Engineer: The target is RNA polymerase sigma-70 factor from Bacteroidales: MHSAKKDDDLRKFEQLFKSYYEPLCRYAYSFVLDADEAEEIVQEFFYQFWLKRKKISIKFSMKSYMYRSIRNRCIRFLQHKKLEDMYSSQNVLSLSADTPQDELDRNQLNEVVQETLKSLPSRIRRTFLLSRVNGLKYKEIAKLLSVSIKTVEADMGKALLELRTQLVRRGFINK

The starting minibinder is: MAFDRDADSPAGRRLARDLRRRFRAEFRRARALSGEAGRRAREEFGIDYLVLYAFFGQYLPRLFRELDRMRRALRR

This is the structural model for those sequences.
């Protein structure tokens, strides 16, 4: 059977995909906090795994290899998506066409927002960021943080109230 | 401006699409509501704009100029 090796490779790949696709997506989600991106990372992993299947030497369990590979891919994604680093980039800031006064006002807004979020209890801050920055639905946040949907709603209310309070206090919105 | 373009990275493009979709939905909702619910929706739009502008405005200047036009339209 001149194609027996290829059929065996396909069978092993299919077994790994069926067994690990969903668990690896949940694992990736715990890092990137975005379901579509988590699926994309896992899909790309399996695509590259198939392409390189004859070059890969597994010295430990296949499970450990897959989870480590997904973790490394998620870390790379987070490094590129670390938006505070993007905001500190000299190239991005130098592209602003704002006047000196506009630039100062934007910096003051950023300081107020960052200070406000930093002052929030950790769960409230995480809940707000997961909702407003990462775009998760409240149900997804509740599941991820192991809290009730009512707790997510309450935490969002607290975050928005504190943000409003500080933005009014610092003159960015009217009372 | 010659560099009046949003950042051109996979993460930046995804963020811009997600933010635009979300703010368009919030804009439609805020315009459709009246009374106290409408006032709350417009206020939340404004707070969301300012917070996300603080995080992403210098990275996605075109997107946030578009969102600012929506914000100003809601204040009428």
């Amino acid at each position: 059977m001149h194609s027996a090796k290829k059929d065996d490779d396909l069978r092993k790949f299919e077994q790994l995909f069926k067994s690990y696709y969903e668990p690896l997506c949940r694992y990736a989600y715990s890092f990137v906090l975005d379901a579509d991106e988590a699926e994309e990372i896992v899909q790309e992993f399996f695509y590259q795994f198939w392409l390189k299947r004859k070059k890969i030497s597994i010295k430990f369990s296949m499970k450990s290899y897959m989870y480590r590979s997904i973790r490394n891919r998620c870390i790379r994604f987070l490094q590129h998506k670390k938006l505070e680093d993007m905001y500190s980039s000299q190239n991005v800031l130098s592209l602003s066409a704002d006047t000196p006064q506009d630039e100062l006002d934007r910096n003051q807004l950023n300081e107020v927002v960052q200070e406000t979020l930093k002052s929030l209890p950790s769960r409230i801050r995480r809940t707000f960021l997961l909702s407003r920055v990462n775009g998760l639905k409240y149900k997804e946040i509740a599941k991820l943080l192991s809290v009730s949907i009512k707790t997510v709603e309450a935490d969002m209310g607290k975050a928005l109230l504190e943000l409003r309070t500080q933005l009014v206090r610092r003159g960015f919105i009217n009372k | 401006m010659a560099f009046d373009r949003d950042a051109d990275s996979p993460a930046g493009r995804r963020l811009a699409r997600d933010l635009r979709r979300r703010f368009r939905a919030e804009f439609r909702r805020a315009r459709a509501l009246s009374g106290e619910a409408g006032r709350r929706a417009r206020e939340e739009f404004g707070i969301d704009y300012l917070v996300l502008y603080a995080f992403f405005g210098q990275y996605l200047p075109r997107l946030f100029r578009e969102l600012d036009r929506m914000r100003r339209a809601l204040r009428r």

Analyst: Every structure and outcome here reflects a computational prediction, not a laboratory measurement.

Engineer: Does F55M+Q58P disrupt the binder's association with the target?

Analyst: No, predicted association is promoted. In the binder's second helix, position 55 trades target L117 and L129 for Y29 and V133, while 58 stays against target R106. The whole pose shifts, adding contacts through binder A2 and E44, so neither substitution earns sole credit. Both carry forward.

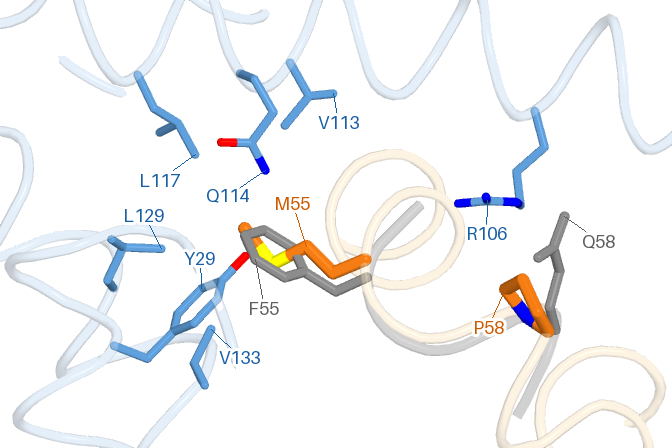
F55M+Q58P near target Y29, R106 and V133, overlaid on the new pose, with old side chains gray, new ones orange and target residues blue. Each close-up shows one of several predicted models, with close polar atoms joined by dashes; some don't hold up in repeat predictions, and the text doesn't count them.

Engineer: Describe the binding consequence of D4V+L15F.

Analyst: Improvement, and a large one, as modelled. The contacts don't explain it: binder loop position 4 has no steady partner before or after, and 15, in the first helix, goes from grazing target R26 to grazing V133. Both substitutions stay.

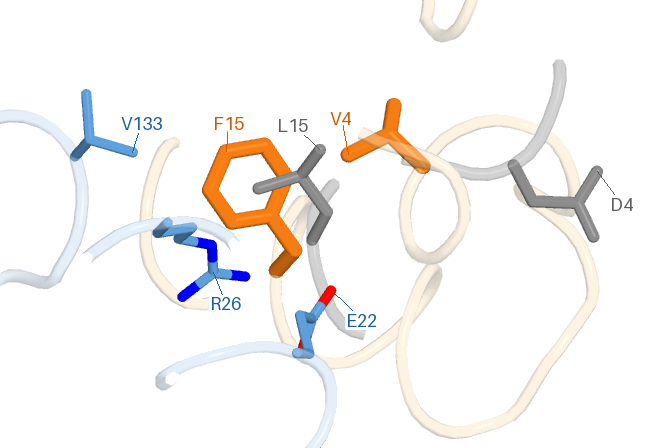
D4V+L15F with target E22, R26 and V133.

Engineer: What does R22Q+A54R do to binding?

Analyst: It greatly weakens predicted binding, leaving no reliable pose. Binder R22 normally hydrogen-bonds to the backbone of target R132, while binder A54 nestles against target L109, N110 and V113. Glutamine may fall short, or arginine may crowd that snug site.

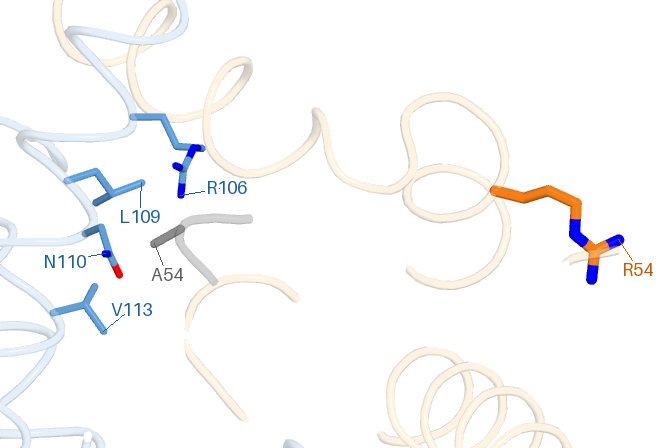
A54R on the earlier pose, beside target L109, N110 and V113.

Engineer: Is binding lost with P58Q+R75L?

Analyst: Yes, computed binding declines sharply. Either residue at binder position 58 touches target R106, and 75, in the third helix, has no steady partner. Proline might favorably shape the backbone, but the contacts leave the cause open.

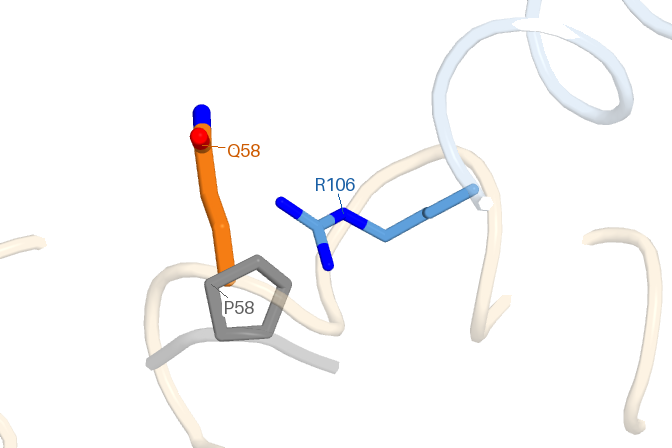
P58Q beside target R106.

Engineer: Any binding penalty from I47M+L50F?

Analyst: Yes, a heavy predicted penalty, with no dependable placement. In the best design so far, binder I47 rests on target L160, L163 and R164, and binder L50 on target L109 and I173. Both replacements remain hydrophobic, which suggests that shape matters here too.

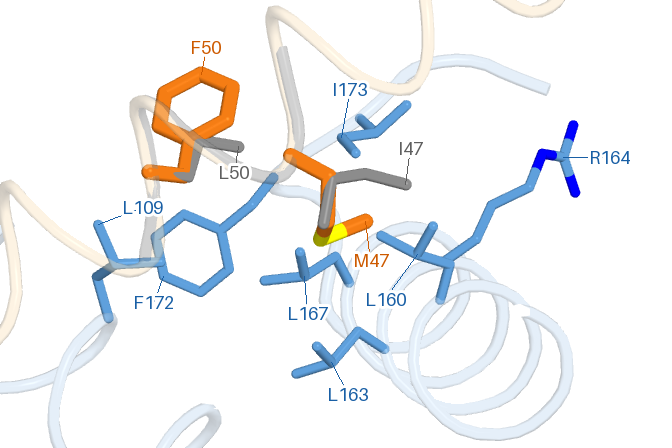
I47M+L50F on the earlier pose, near target L109, L163 and I173.

Engineer: Does E43D+L52V disrupt association?

Analyst: Yes, modelled association is badly disrupted. Binder D43 retains the salt bridge to target R164, and binder V52 gives up only a glancing touch of target V133. Both side chains get shorter, but these small contact changes don't account for the drop.

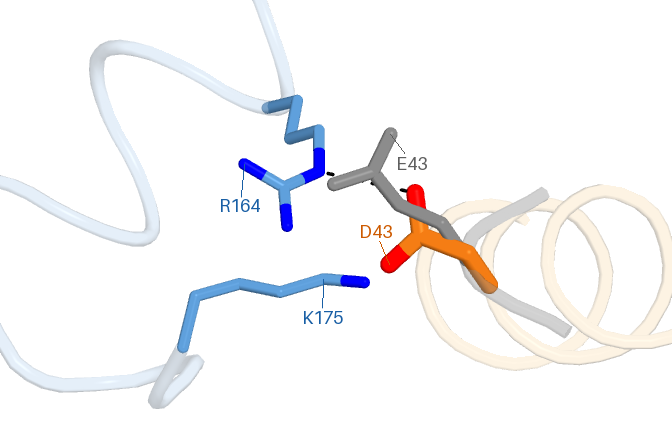
E43D with target R164 and K175.

Engineer: Sum up the binding effect of I47Y+F56V.

Analyst: Decline, predicted to be steep, with no trustworthy pose. Tyrosine may be too bulky for isoleucine's place against target L160, L163 and R164, while valine may not reach target V133 as binder F56 does.

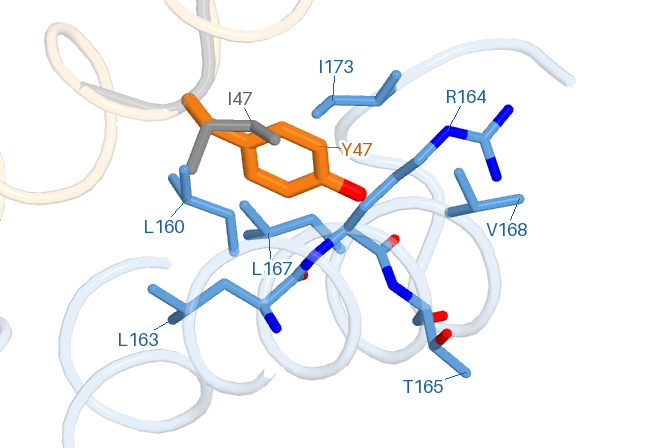
I47Y on the earlier pose, near target L160, L163 and R164.

Engineer: What does D48E+M55V do to binding?

Analyst: It weakens binding in the prediction. Binder E48 preserves the salt bridge to target R132. Binder M55 lightly brushes a broad patch including target Y29, V113, L117 and L129, whereas valine settles on Y29 alone. Methionine's flexible reach may suit that patch, though the longer acid could also be responsible.

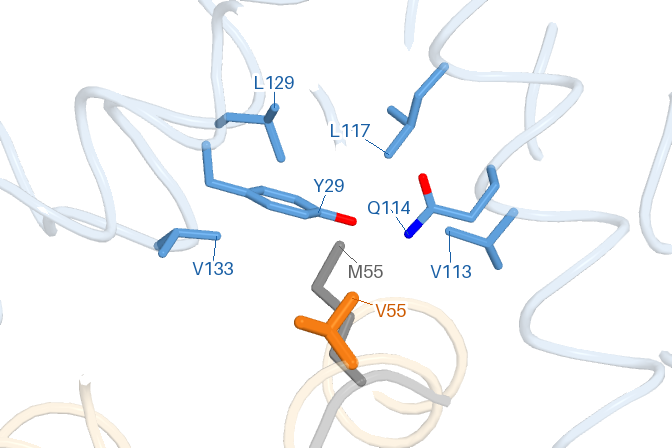
M55V with target Y29, L117 and L129.

Engineer: Is binding lost with F3H+R5L?

Analyst: No, a large gain is predicted. In the binder's opening loop, position 3 leaves target C25 and R26 to skim E39, and position 5 exchanges a salt bridge with target D36 for packing against Y29. Binder A11 also gains contacts with target E22 and R26. Covering the aromatic ring may be worth more than the charge pair. Both substitutions join the best design so far.

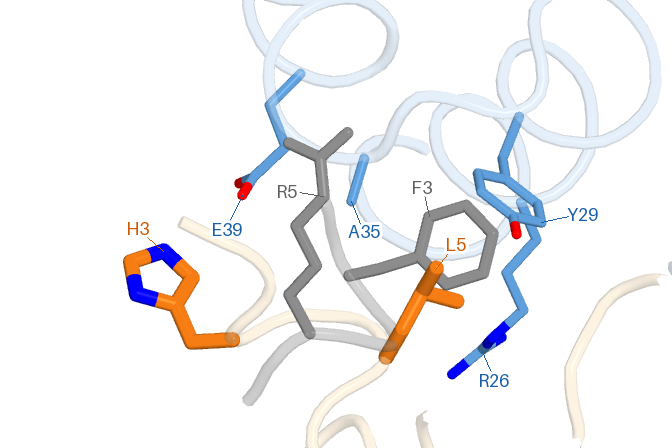
F3H+R5L overlaid on the new pose, with target R26, Y29 and E39.

Engineer: Any binding penalty from E43I+L50A?

Analyst: Yes, a penalty is expected. Binder I43 still touches target R164 but cannot form the salt bridge. Binder A50 keeps target L109 but no longer reaches F172 and I173. Either the lost charge or the thinner hydrophobic cover could be the cost.

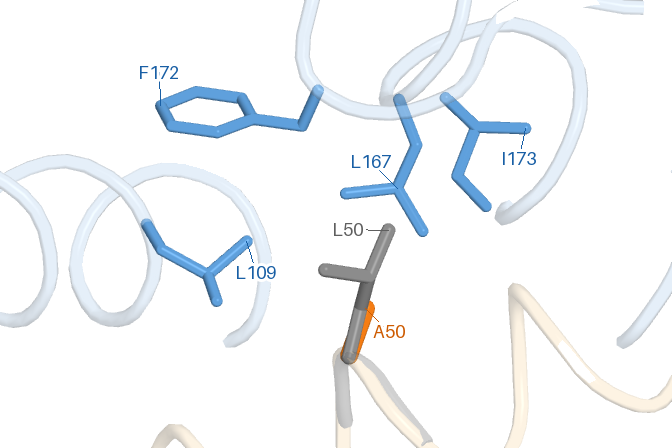
L50A with target L109, F172 and I173.

Engineer: Does F15L+L19A disrupt association?

Analyst: Yes, severely in the prediction, and no convincing pose emerges. Going into this round, binder F15 lies against target R26, and binder L19 just grazes target R132. Shrinking both may remove packing or loosen the first helix's support.

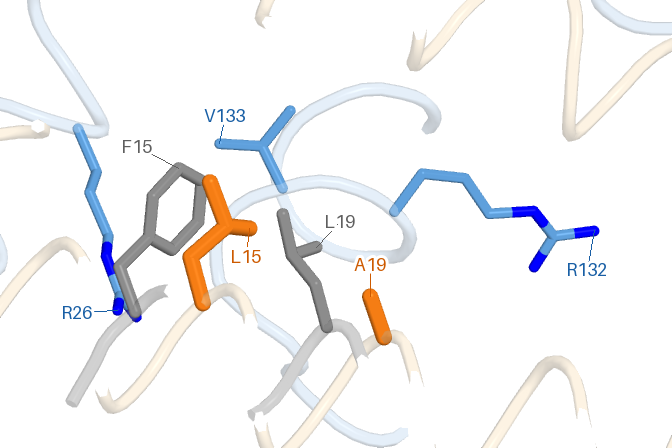
F15L+L19A with target R26, R132 and V133.

Engineer: How does A11N+R14H affect binding?

Analyst: Decline, as computed. Binder N11 still meets target E22 but lacks alanine's backbone hydrogen bond to R26. Binder R14's salt bridge with target E22 fades to a faint touch, plausibly because histidine is shorter and mostly uncharged.

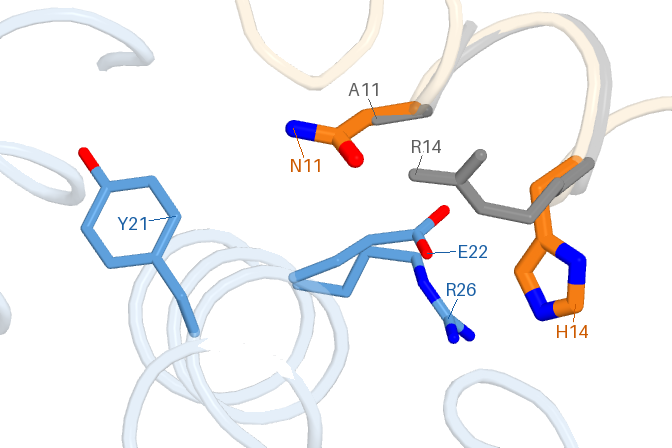
A11N+R14H near target E22 and R26.

Engineer: What does R22E+M55F do to binding?

Analyst: It weakens modelled binding greatly. Binder E22 finds a salt bridge with target K137, but cannot donate arginine's hydrogen bonds to the backbone of target S131 and R132. Binder E44 also loses its salt bridge to that R132. Binder F55 spreads across target Y29, L33, L117, L129 and their neighbors, so more contact need not mean a better design.

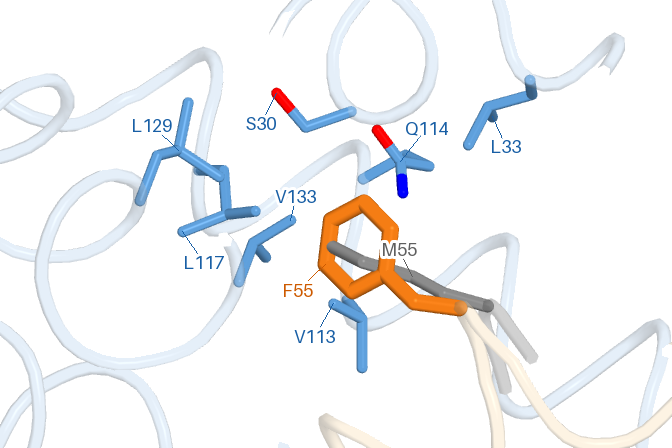
M55F among target L33, L117 and L129.

Engineer: Is binding lost with L50S+Y59L?

Analyst: Yes, predicted binding falls steeply, and the placement becomes uncertain. Small, polar serine probably suits target L109, F172 and I173 poorly. Binder position 59 also loses the ring that sits against target Y29 and A35.

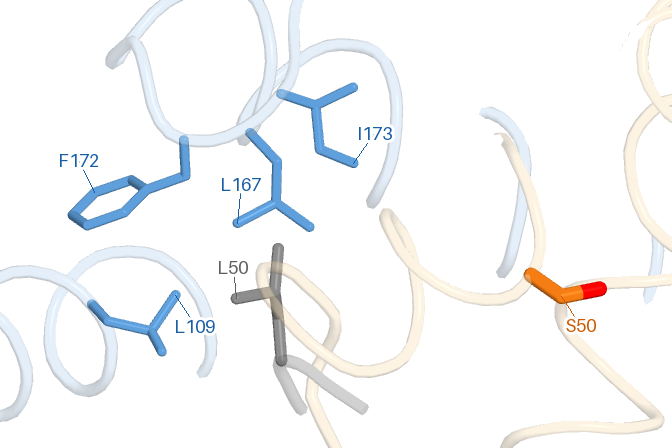
L50S on the earlier pose, near target L109, F172 and I173.

Engineer: Any binding penalty from E44L+Y59W?

Analyst: Yes, a computed penalty. Binder L44 stays against target L160 but forfeits the salt bridge to R132. Binder W59 keeps target A35 and hydrogen-bonds to Y29 instead of packing against it. The lost charge pair is a plausible cause, though the larger ring may contribute.

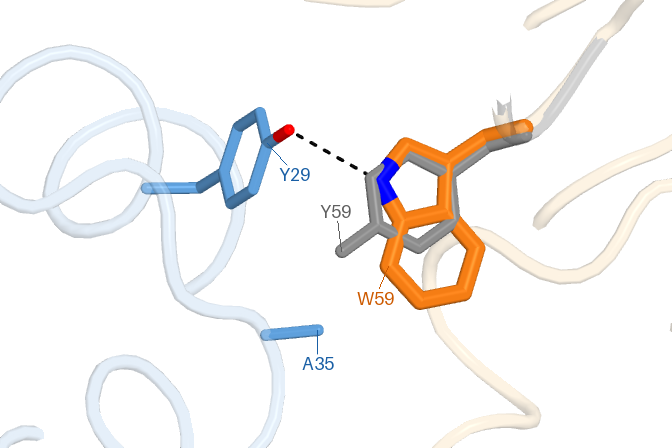
Y59W beside target Y29 and A35.

Engineer: Does R22H+F56M disrupt association?

Analyst: Yes, predicted association suffers greatly, with no credible pose. Histidine may not reach the backbone of target S131 and R132 as arginine does, and methionine may not replace binder F56's flat ring against target Y29 and V133.

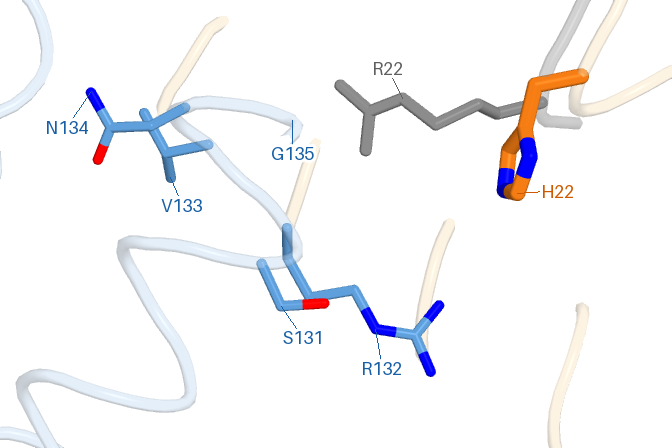
R22H on the earlier pose, near target S131, R132 and G135.

Engineer: Which design ranks highest overall?

Analyst: The one carrying F3H+D4V+R5L+L15F+F55M+Q58P, predicted to bind far better than the start, with a confidently modelled interface: MAHVLDADSPAGRRFARDLRRRFRAEFRRARALSGEAGRRAREEFGIDYLVLYAMFGPYLPRLFRELDRMRRALRR

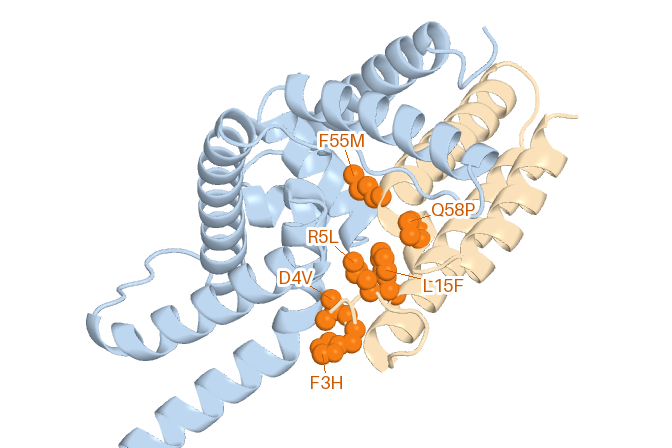
The final complex, with the target pale blue, the binder pale orange and side chains that differ from the start as orange spheres.

Engineer: What does this target want from a binder?

Analyst: The substitutions come in pairs, so single-position preferences are inferences. The predictions favor a hydrophobic face on the binder's second helix: branched I47 and V51 against target L163, leucine at 50 against target L109, F172 and I173, and a small residue at 54. They also favor flexible M55 alongside P58, with binder L5, F56 and Y59 gathered around target Y29, and binder F15 against target R26.

Around that core, they favor matched charges: binder R14 facing target E22, binder E43 facing target R164, and binder E44 and D48 facing target R132, whose backbone accepts a hydrogen bond from binder R22. They argue against replacing that arginine, removing those charges, adding bulk at 47 or 54, shrinking 50, or giving up the aromatic rings at 15, 56 and 59.